Minibinder designs against the preprotein translocase subunit SecB

The target was SecB from an unclassified Flavonifractor.

Target sequence: MSSTGNVESIVKLKHLYFDKINFWRSGAKVSANDLVLNFTKSYEFNEAHDGCLVRLECNIHDATNAIIRLSVSVTGEFLCSETNLVRRDQLLRKNTLAILFPYVRSQISLVTAQPELVPIVLPPMNIESVFENSEES

Starting binder: SVTMTLKEAYEIYERAYAEALAKIRESAREVKRRRGKGDIPSREEAIEAMRDVRGKYMDDNEEVLEAFAEAFLEVLRNN

Modelled complex:
Amino acid sequence: MSSTGNVESIVKLKHLYFDKINFWRSGAKVSANDLVLNFTKSYEFNEAHDGCLVRLECNIHDATNAIIRLSVSVTGEFLCSETNLVRRDQLLRKNTLAILFPYVRSQISLVTAQPELVPIVLPPMNIESVFENSEES
Amino acid sequence: SVTMTLKEAYEIYERAYAEALAKIRESAREVKRRRGKGDIPSREEAIEAMRDVRGKYMDDNEEVLEAFAEAFLEVLRNN
């Protein structure tokens, strides 16, 4: 994706690593539509509040939790040069998740590209909205 | 923590995509109504304009932006 907006120059990903990749399967047939997805996030802000370690984790299992289980967690270190404190906090809490989500999607697909398994592919949904809507419900 | 099925995740994505397209086409019809002579934007200008509309609905994705820009321009051109 080509981006020319100020947001990309304002929020910078300095360091990225997958802190967890766990995959187990029984070998039994998997029904993809019934897989259960669980998303979690966490933030560790620095003292100046211009940087944050942001973690995004996706856990996947079948309905019985006995056929297939997968966990992928990524951590990114972000810096934000925005001078408005409210907007800076919003960028560090929201845009960072949007930056991390494709990495989680890609890793899930890569890990599940296995013999006799249809790879698990997440849709390119707005992960920020997914979290926000669940909090309002 | 948010939990859903993979089916539900795709349903959420499909609704967001449909809402975004509807909003884009609505915006294009308003522009067409007001535009006067020959003010159809370039493909690149349309793509840039779609970034704000897209961001509310779904993840950043160049193919989606291109599809949205094409839908917008299609309305302006009277396909």
């Amino acid at each position: 994706m080509s981006s020319t907006g100020n947001v990309e120059s304002i929020v910078k990903l300095k360091h990225l690593y997958f802190d967890k990749i766990n995959f187990w399967r029984s070998g039994a047939k998997v029904s993809a539509n019934d897989l259960v997805l669980n998303f979690t996030k966490s933030y560790e802000f620095n003292e100046a509040h211009d940087g944050c370690l942001v973690r995004l984790e996706c856990n996947i299992h079948d309905a019985t939790n006995a056929i297939i289980r997968l966990s992928v967690s990524v951590t990114g270190e972000f810096l934000c040069s925005e001078t408005n404190l409210v907007r800076r906090d919003q960028l560090l809490r929201k845009n960072t998740l949007a930056i991390l989500f494709p990495y989680v999607r890609s890793q899930i697909s890569l890990v599940t590209a296995q013999p006799e398994l249809v790879p698990i592919v997440l849709p390119p949904m707005n992960i920020e909205s997914v979290f926000e809507n669940s909090e309002e419900s | 923590s948010v939990t859903m099925t993979l089916k539900e995740a795709y349903e959420i994505y499909e609704r967001a995509y449909a809402e975004a397209l509807a909003k884009i086409r609505e915006s294009a019809r308003e522009v067409k109504r007001r535009r006067g002579k020959g003010d159809i934007p370039s493909r690149e200008e349309a793509i840039e304009a779609m970034r704000d509309v897209r961001g509310k609905y779904m993840d950043d994705n160049e193919e989606v932006l291109e599809a949205f820009a094409e839908a917008f321009l299609e309305v302006l051109r009277n396909n």

All structures and binding effects described here were predicted, and none was measured.

Design 1. With tyrosine in place of Met4 and phenylalanine in place of Tyr10, the binder showed a predicted loss in affinity relative to the start. Tyr4 kept the backbone hydrogen bond to target Leu37, but packed against target Val130 instead of Leu37. Phe10 still lay against target Pro123 but, lacking a hydroxyl, lost the hydrogen bond to the target's Val121 backbone. Either substitution could have been responsible, and the start remained the working design.

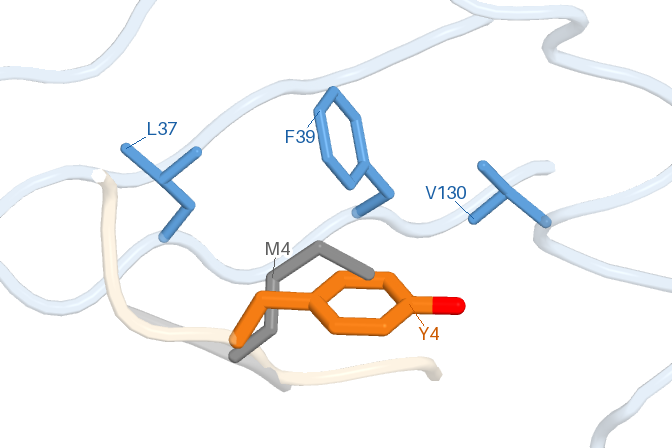
Tyrosine (orange, new) in place of binder Met4 (gray, old), with target Leu37, Phe39 and Val130 in blue. Throughout, dashed lines are the polar contacts of just the one model drawn; the text counts only contacts that most of the models share.

Design 2. Carrying glutamine in place of Met4 and phenylalanine in place of Leu6, the binder was predicted to be much weaker than the working design. Gln4 kept methionine's contacts with target Leu37, while Phe6 left target Ala32 and reached Ile60 and Ile120. The binder shifted, and its Ala9 came away from target Pro123 and Met125, possibly to accommodate the ring. Neither substitution was kept.

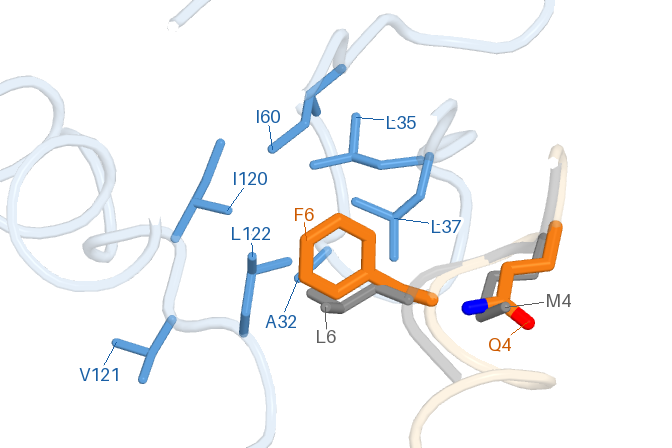
Glutamine and phenylalanine in place of binder Met4 and Leu6, near target Ala32, Leu37, Ile60 and Ile120.

Design 3. When glutamate was put in place of Lys23 and glutamine in place of Arg51, the binder was expected to bind better. Neither helical position had a consistent target contact before or after, so the contacts did not explain the gain. This became the working design.

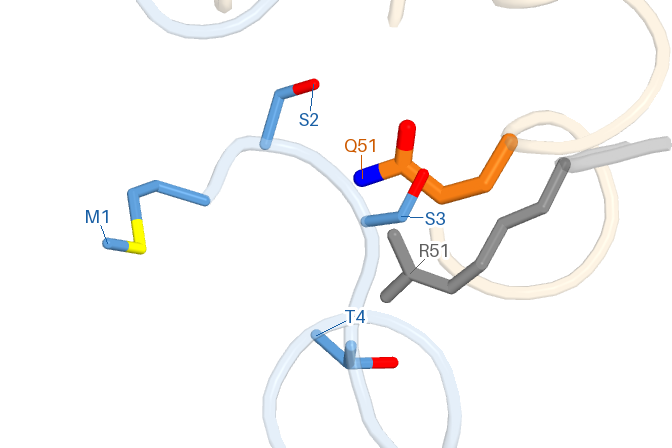
Glutamine in place of binder Arg51, shown with target Met1, Ser2, Ser3 and Thr4.

Design 4. The model estimated that leucine in place of Met4 and phenylalanine in place of Lys56 diminished binding. In the binder's opening strand, Leu4 held the backbone bond to target Leu37 but moved its packing to Phe39. In the second helix, position 56 lost its backbone hydrogen bond to target Asn126, a plausible cost. Both substitutions were dropped.

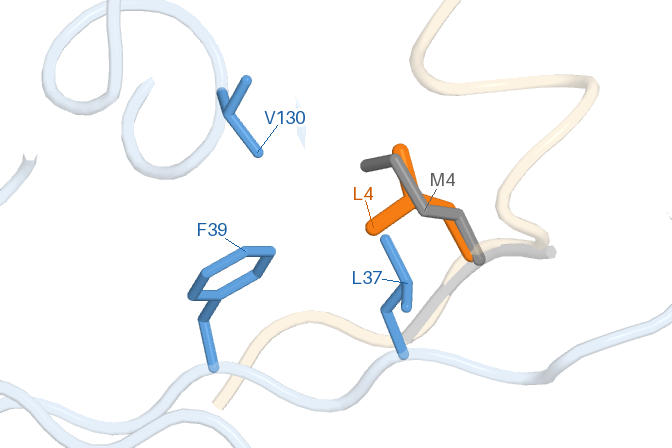
Leucine in place of binder Met4, beside target Leu37, Phe39 and Val130.

Design 5. Serine in place of Lys7 and asparagine in place of Asp60 were tried, and modelled binding held steady. Position 7 only grazed target Asn33 with either side chain, and loop position 60 gave up marginal contacts with target Ser2 and Arg105. Little seemed to depend on either at this stage, and the working design stood.

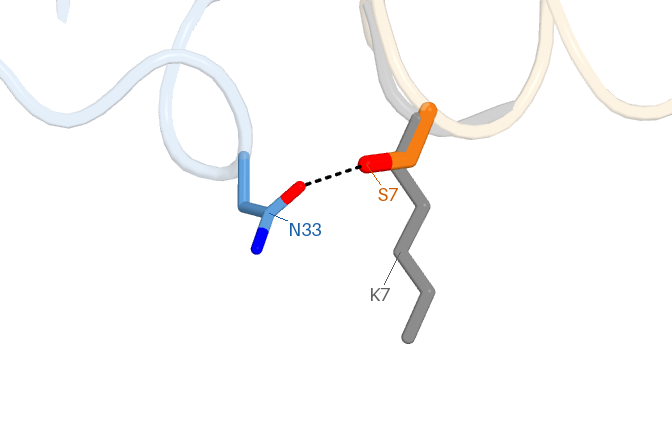
Serine in place of binder Lys7, beside target Asn33.

Design 6. The variant with arginine in place of Gln51 and phenylalanine in place of Gly55 gave a computed gain in affinity. The restored Arg51 formed a salt bridge with target Glu8. Phe55 kept the backbone bond to target Asn126 and laid a ring on Ala98, where glycine had no side chain to offer. Binder Asp59 and Asp60 also engaged target Ala98, suggesting that the loop had settled against that helix. Both substitutions were carried forward.

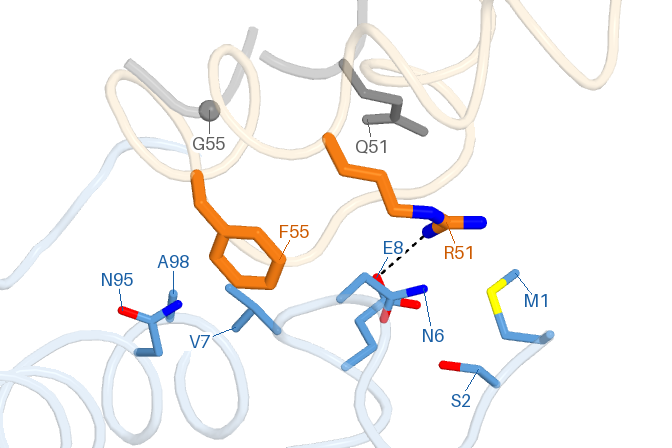
Arginine and phenylalanine in place of binder Gln51 and Gly55, near target Val7, Glu8, Asn95 and Ala98.

Design 7. With lysine in place of Asp59 and glycine in place of Asp60, the binder showed a large predicted loss in affinity. Asp59 had made a salt bridge with target Arg105, a backbone bond with Pro124 and contacts with Ala98, Phe101 and Pro102. Asp60 had bonded to the target's Ala98 backbone and rested on Ile99. All of this disappeared. Lysine was probably repelled by Arg105, and glycine may have loosened the loop. Both aspartates stayed.

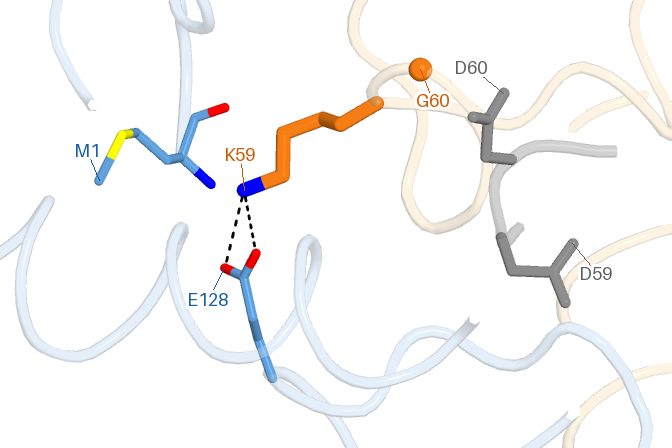
Lysine and glycine in place of binder Asp59 and Asp60, with the old binder overlaid on the new pose and target Met1 and Glu128 shown.

Design 8. Carrying phenylalanine in place of Thr5 and serine in place of Lys56, the binder was modelled as far weaker. Phe5 leaned on target Val36, which threonine had only brushed, but neighboring binder Leu6 lost target Ala32 and binder Lys7 lost a backbone bond to target Asn33. Position 56 again lost its bond to target Asn126. Either site could have mattered, and the pair was discarded.

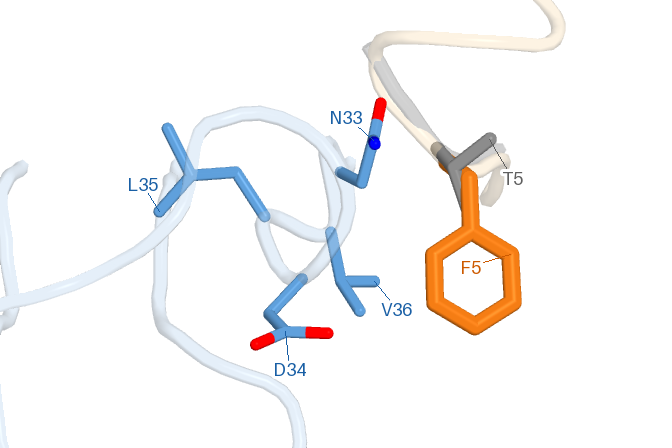
Phenylalanine in place of binder Thr5, alongside target Asn33, Asp34, Leu35 and Val36.

Design 9. Once tyrosine was put in place of Leu6 and tryptophan in place of Phe55, the binder was predicted to bind better. Tyr6, in the first helix, kept leucine's contacts, added packing against target Leu37, Ile120 and Val121, and hydrogen-bonded to the Val121 backbone. Trp55 extended beyond target Ala98 to Val7 and Ile99. Both larger side chains appeared to cover more hydrophobic surface, though their contributions were not separated. This became the working design.

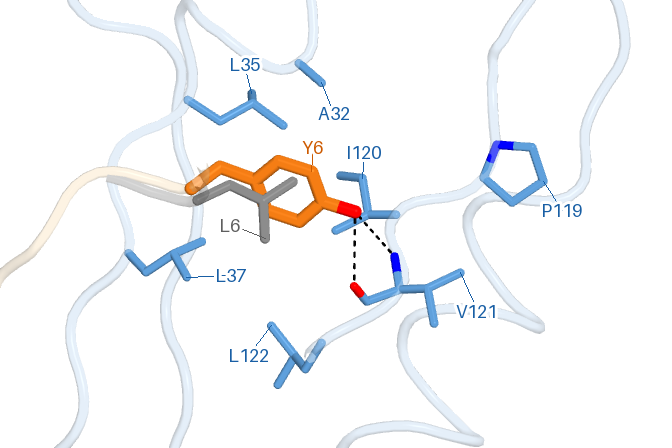
Tyrosine in place of binder Leu6, among target Ala32, Leu37, Ile120 and Val121.

Design 10. By the model's estimate, threonine in place of Tyr13 and asparagine in place of Met58 sharply diminished binding. Thr13 still touched target Pro123 and Pro124, and loop position 58 remained peripheral. Elsewhere, binder Tyr6 lost target Leu37, and binder Trp55 lost target Val7 and Ala98. Aromatic rings stack well on proline, so threonine may have supported the interface less well. The working design was unchanged.

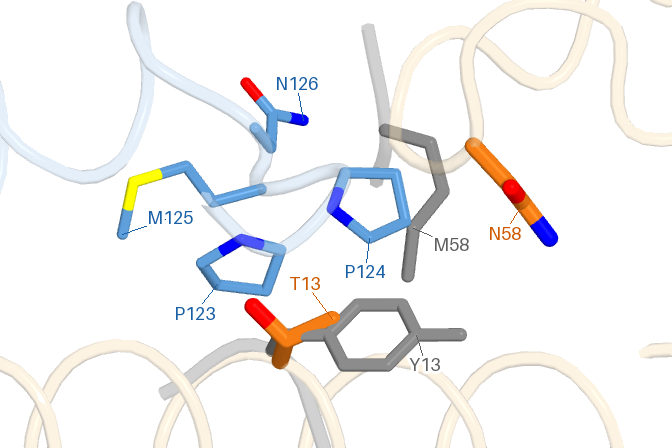
Threonine and asparagine in place of binder Tyr13 and Met58, by target Pro123, Pro124, Met125 and Asn126.

Design 11. Asparagine in place of Asp59 and glutamine in place of Asp60 were tried, and modelled binding dropped steeply. Asn59 held only target Pro124, losing the Arg105 salt bridge, while Gln60 made no lasting contact. Because asparagine nearly matches aspartate in shape, charge probably mattered at 59, although the change at 60 could have shared the blame. Neither was retained.

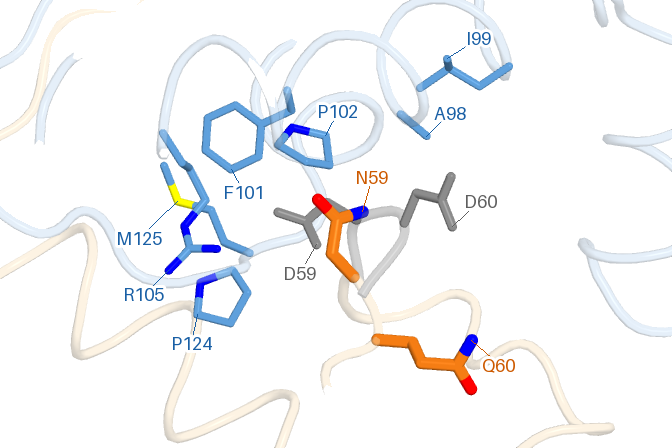
Asparagine and glutamine in place of binder Asp59 and Asp60, near target Ala98, Ile99, Arg105 and Pro124.

Design 12. The variant with histidine in place of Glu48 and phenylalanine in place of Trp55 gave a computed loss in affinity. Position 48 only skimmed the target's N-terminal segment in either form. Phe55 kept target Ala98 and picked up Asn95 but gave up Val7 and Ile99, consistent with tryptophan's larger ring suiting this hydrophobic patch. The variant was set aside.

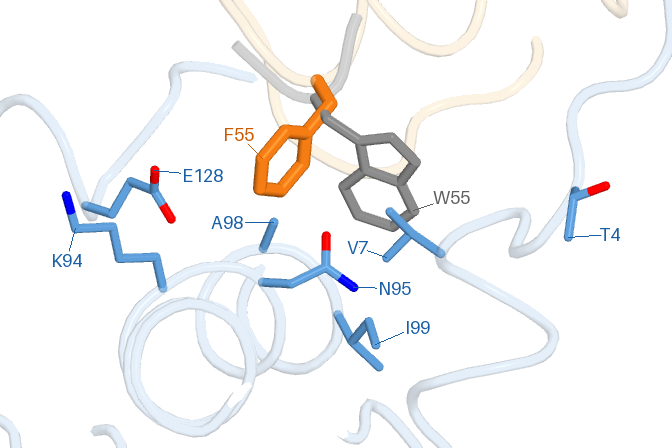
Phenylalanine in place of binder Trp55, facing target Val7, Asn95, Ala98 and Ile99.

Design 13. With leucine in place of Ala9 and valine in place of Tyr10, predicted affinity was about level with the working design. Leu9 added target Phe39 to its contacts with Pro123 and Met125. Val10 lost tyrosine's hold on target Val121 and Pro123, and binder Met4 also lost packing. The extra bulk at 9 may have offset those losses. Neither substitution was adopted.

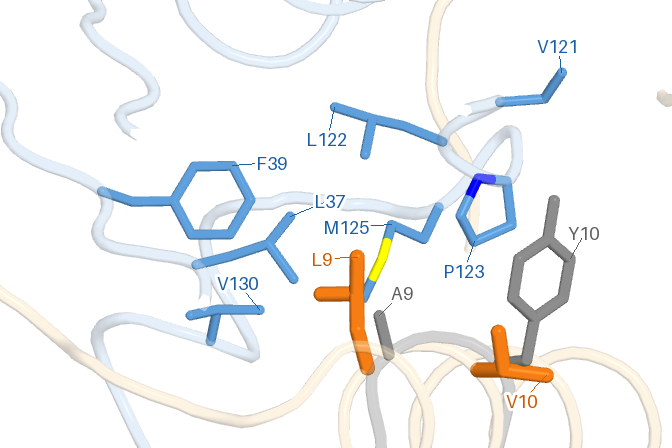
Leucine and valine in place of binder Ala9 and Tyr10, near target Phe39, Val121, Pro123 and Met125.

Design 14. Carrying tryptophan in place of Tyr10 and isoleucine in place of Tyr13, the binder was expected to be much weaker. Trp10 kept the bond to the target's Val121 backbone and spread from Val121 to Pro124, while Ile13 added target Met125. However, binder Met4 and Ala9 both lost Met125, and Met4 lost target Phe39. The new contacts may have come at the expense of the surrounding fit, and both tyrosines stayed.

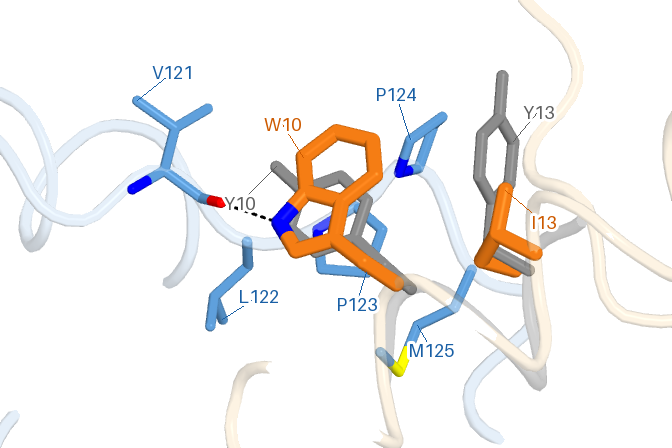
Tryptophan and isoleucine in place of binder Tyr10 and Tyr13, along target Val121 through Met125.

Design 15. When glutamine was put in place of Trp55 and valine in place of Asp60, the binder was predicted to bind far worse. Neither new residue engaged the target consistently, removing their contacts with its Val7, Ala98, Ile99 and Asn126. Binder Asp59 also slipped off target Phe101 and Pro102. Polar glutamine was probably a poor stand-in for the ring, and any relief of repulsion between binder Asp60 and target Glu8 did not compensate. Both substitutions were rejected.

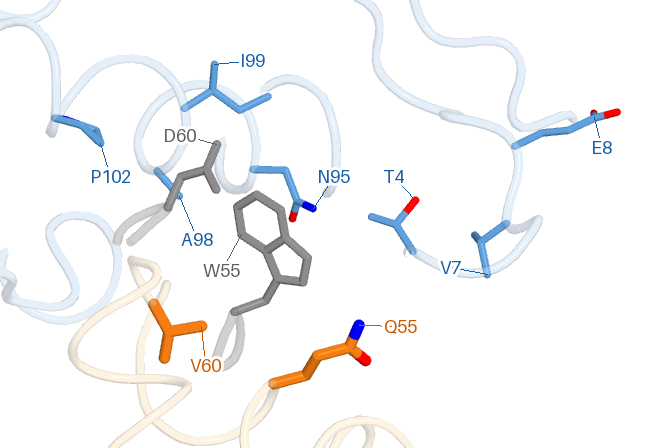
Glutamine and valine in place of binder Trp55 and Asp60, near target Val7, Glu8, Ala98 and Ile99.

Design 16. The model estimated that phenylalanine in place of Tyr6 and lysine in place of Tyr17 greatly diminished binding. Phe6 remained among hydrophobic target residues but lost Ala32 and the hydrogen bond to Val121, suggesting a role for the hydroxyl. Position 17 had no regular target contact, though lysine there could have disturbed the binder's own packing. The working design stood.

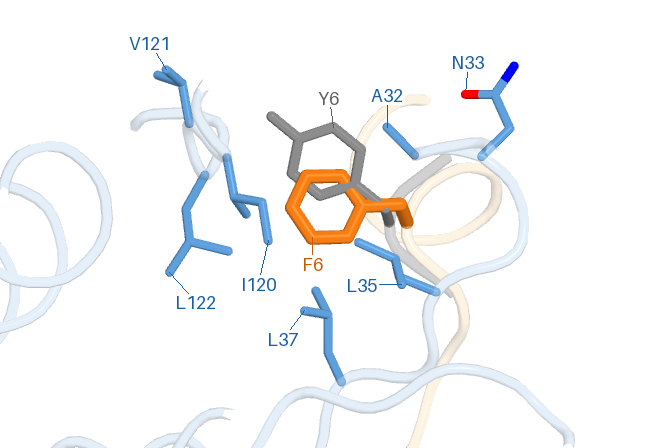
Phenylalanine in place of binder Tyr6, among target Ala32, Leu35, Leu37, Ile120 and Val121.

Design 17. Valine in place of Thr5 and phenylalanine in place of Arg51 were tried, and modelled binding fell sharply. Val5 stayed at the edge of the interface. Arg51 no longer held its salt bridge in the working design, and Phe51 set a nonpolar ring against charged target Glu8. Binder Met4 lost target Met125, but these small changes hardly explained so large a drop. Neither substitution was kept.

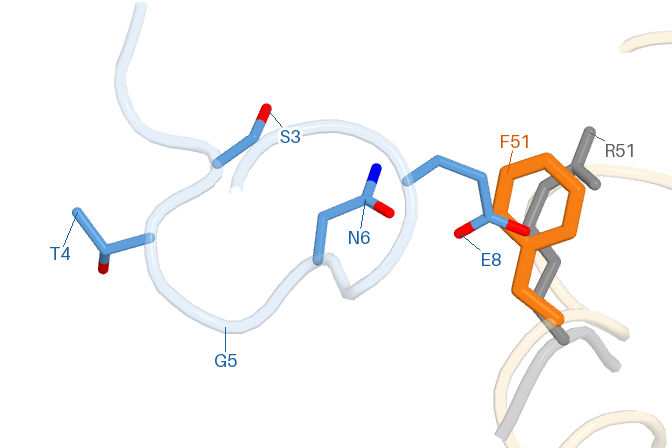
Phenylalanine in place of binder Arg51, beside target Ser3 through Asn6 and Glu8.

Design 18. The variant with serine in place of Lys7 and arginine in place of Tyr57 gave a large computed loss in affinity. Ser7 gained a hydrogen bond to target Asn33, and position 57 remained marginal. Yet binder Met4, Tyr6 and Trp55 lost target Met125, Leu37 and Val7, respectively. Since Ser7 had been tolerated in design 5, Arg57 was the likelier cause, perhaps through an effect on the binder's fold. The pair was dropped.

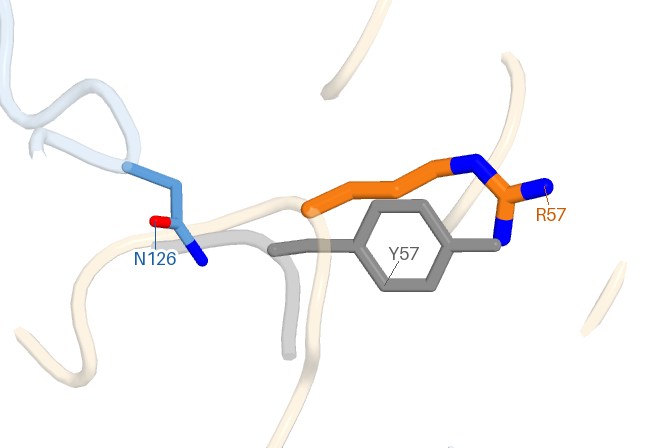
Arginine in place of binder Tyr57, next to target Asn126.

Design 9 was the best overall, predicted to bind far better than the start and with a confidently modelled interface. It carried tyrosine in place of Leu6, glutamate in place of Lys23 and tryptophan in place of Gly55, with position 51 back at arginine.

Final binder: SVTMTYKEAYEIYERAYAEALAEIRESAREVKRRRGKGDIPSREEAIEAMRDVRWKYMDDNEEVLEAFAEAFLEVLRNN

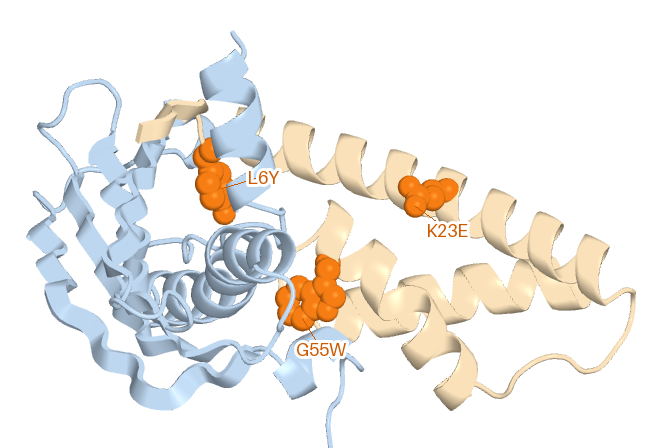
The final complex, with the target pale blue, the binder pale orange and side chains that differ from the start as orange spheres.

The predictions favored a binder whose opening strand paired with the target backbone at Leu37 and Phe39, with flexible, nonpolar methionine at binder position 4. In the first helix they favored tyrosine at 6, combining hydrophobic packing with a hydrogen bond to target Val121, and tyrosine at 13 against target Pro123 and Pro124. Binder Tyr10 also bonded to Val121, but was dispensable when valine there was accompanied by leucine at 9.

Farther along the binder, they favored a large aromatic at 55, preferably tryptophan, over target Val7, Ala98 and Ile99. Beside it, binder Lys56 bonded through its backbone to target Asn126, binder Asp59 supplied a negative charge for target Arg105, and binder Asp60 met the target's Ala98 backbone. They disfavored designs that removed the charge at 59, made 55 polar, put phenylalanine at 6, or replaced Tyr13. Designs replacing Thr5, Tyr17 or Tyr57 also fared badly, so scant target contact was no sign that a position was free to change. Because every substitution came paired with another, these single-position preferences remained inferences.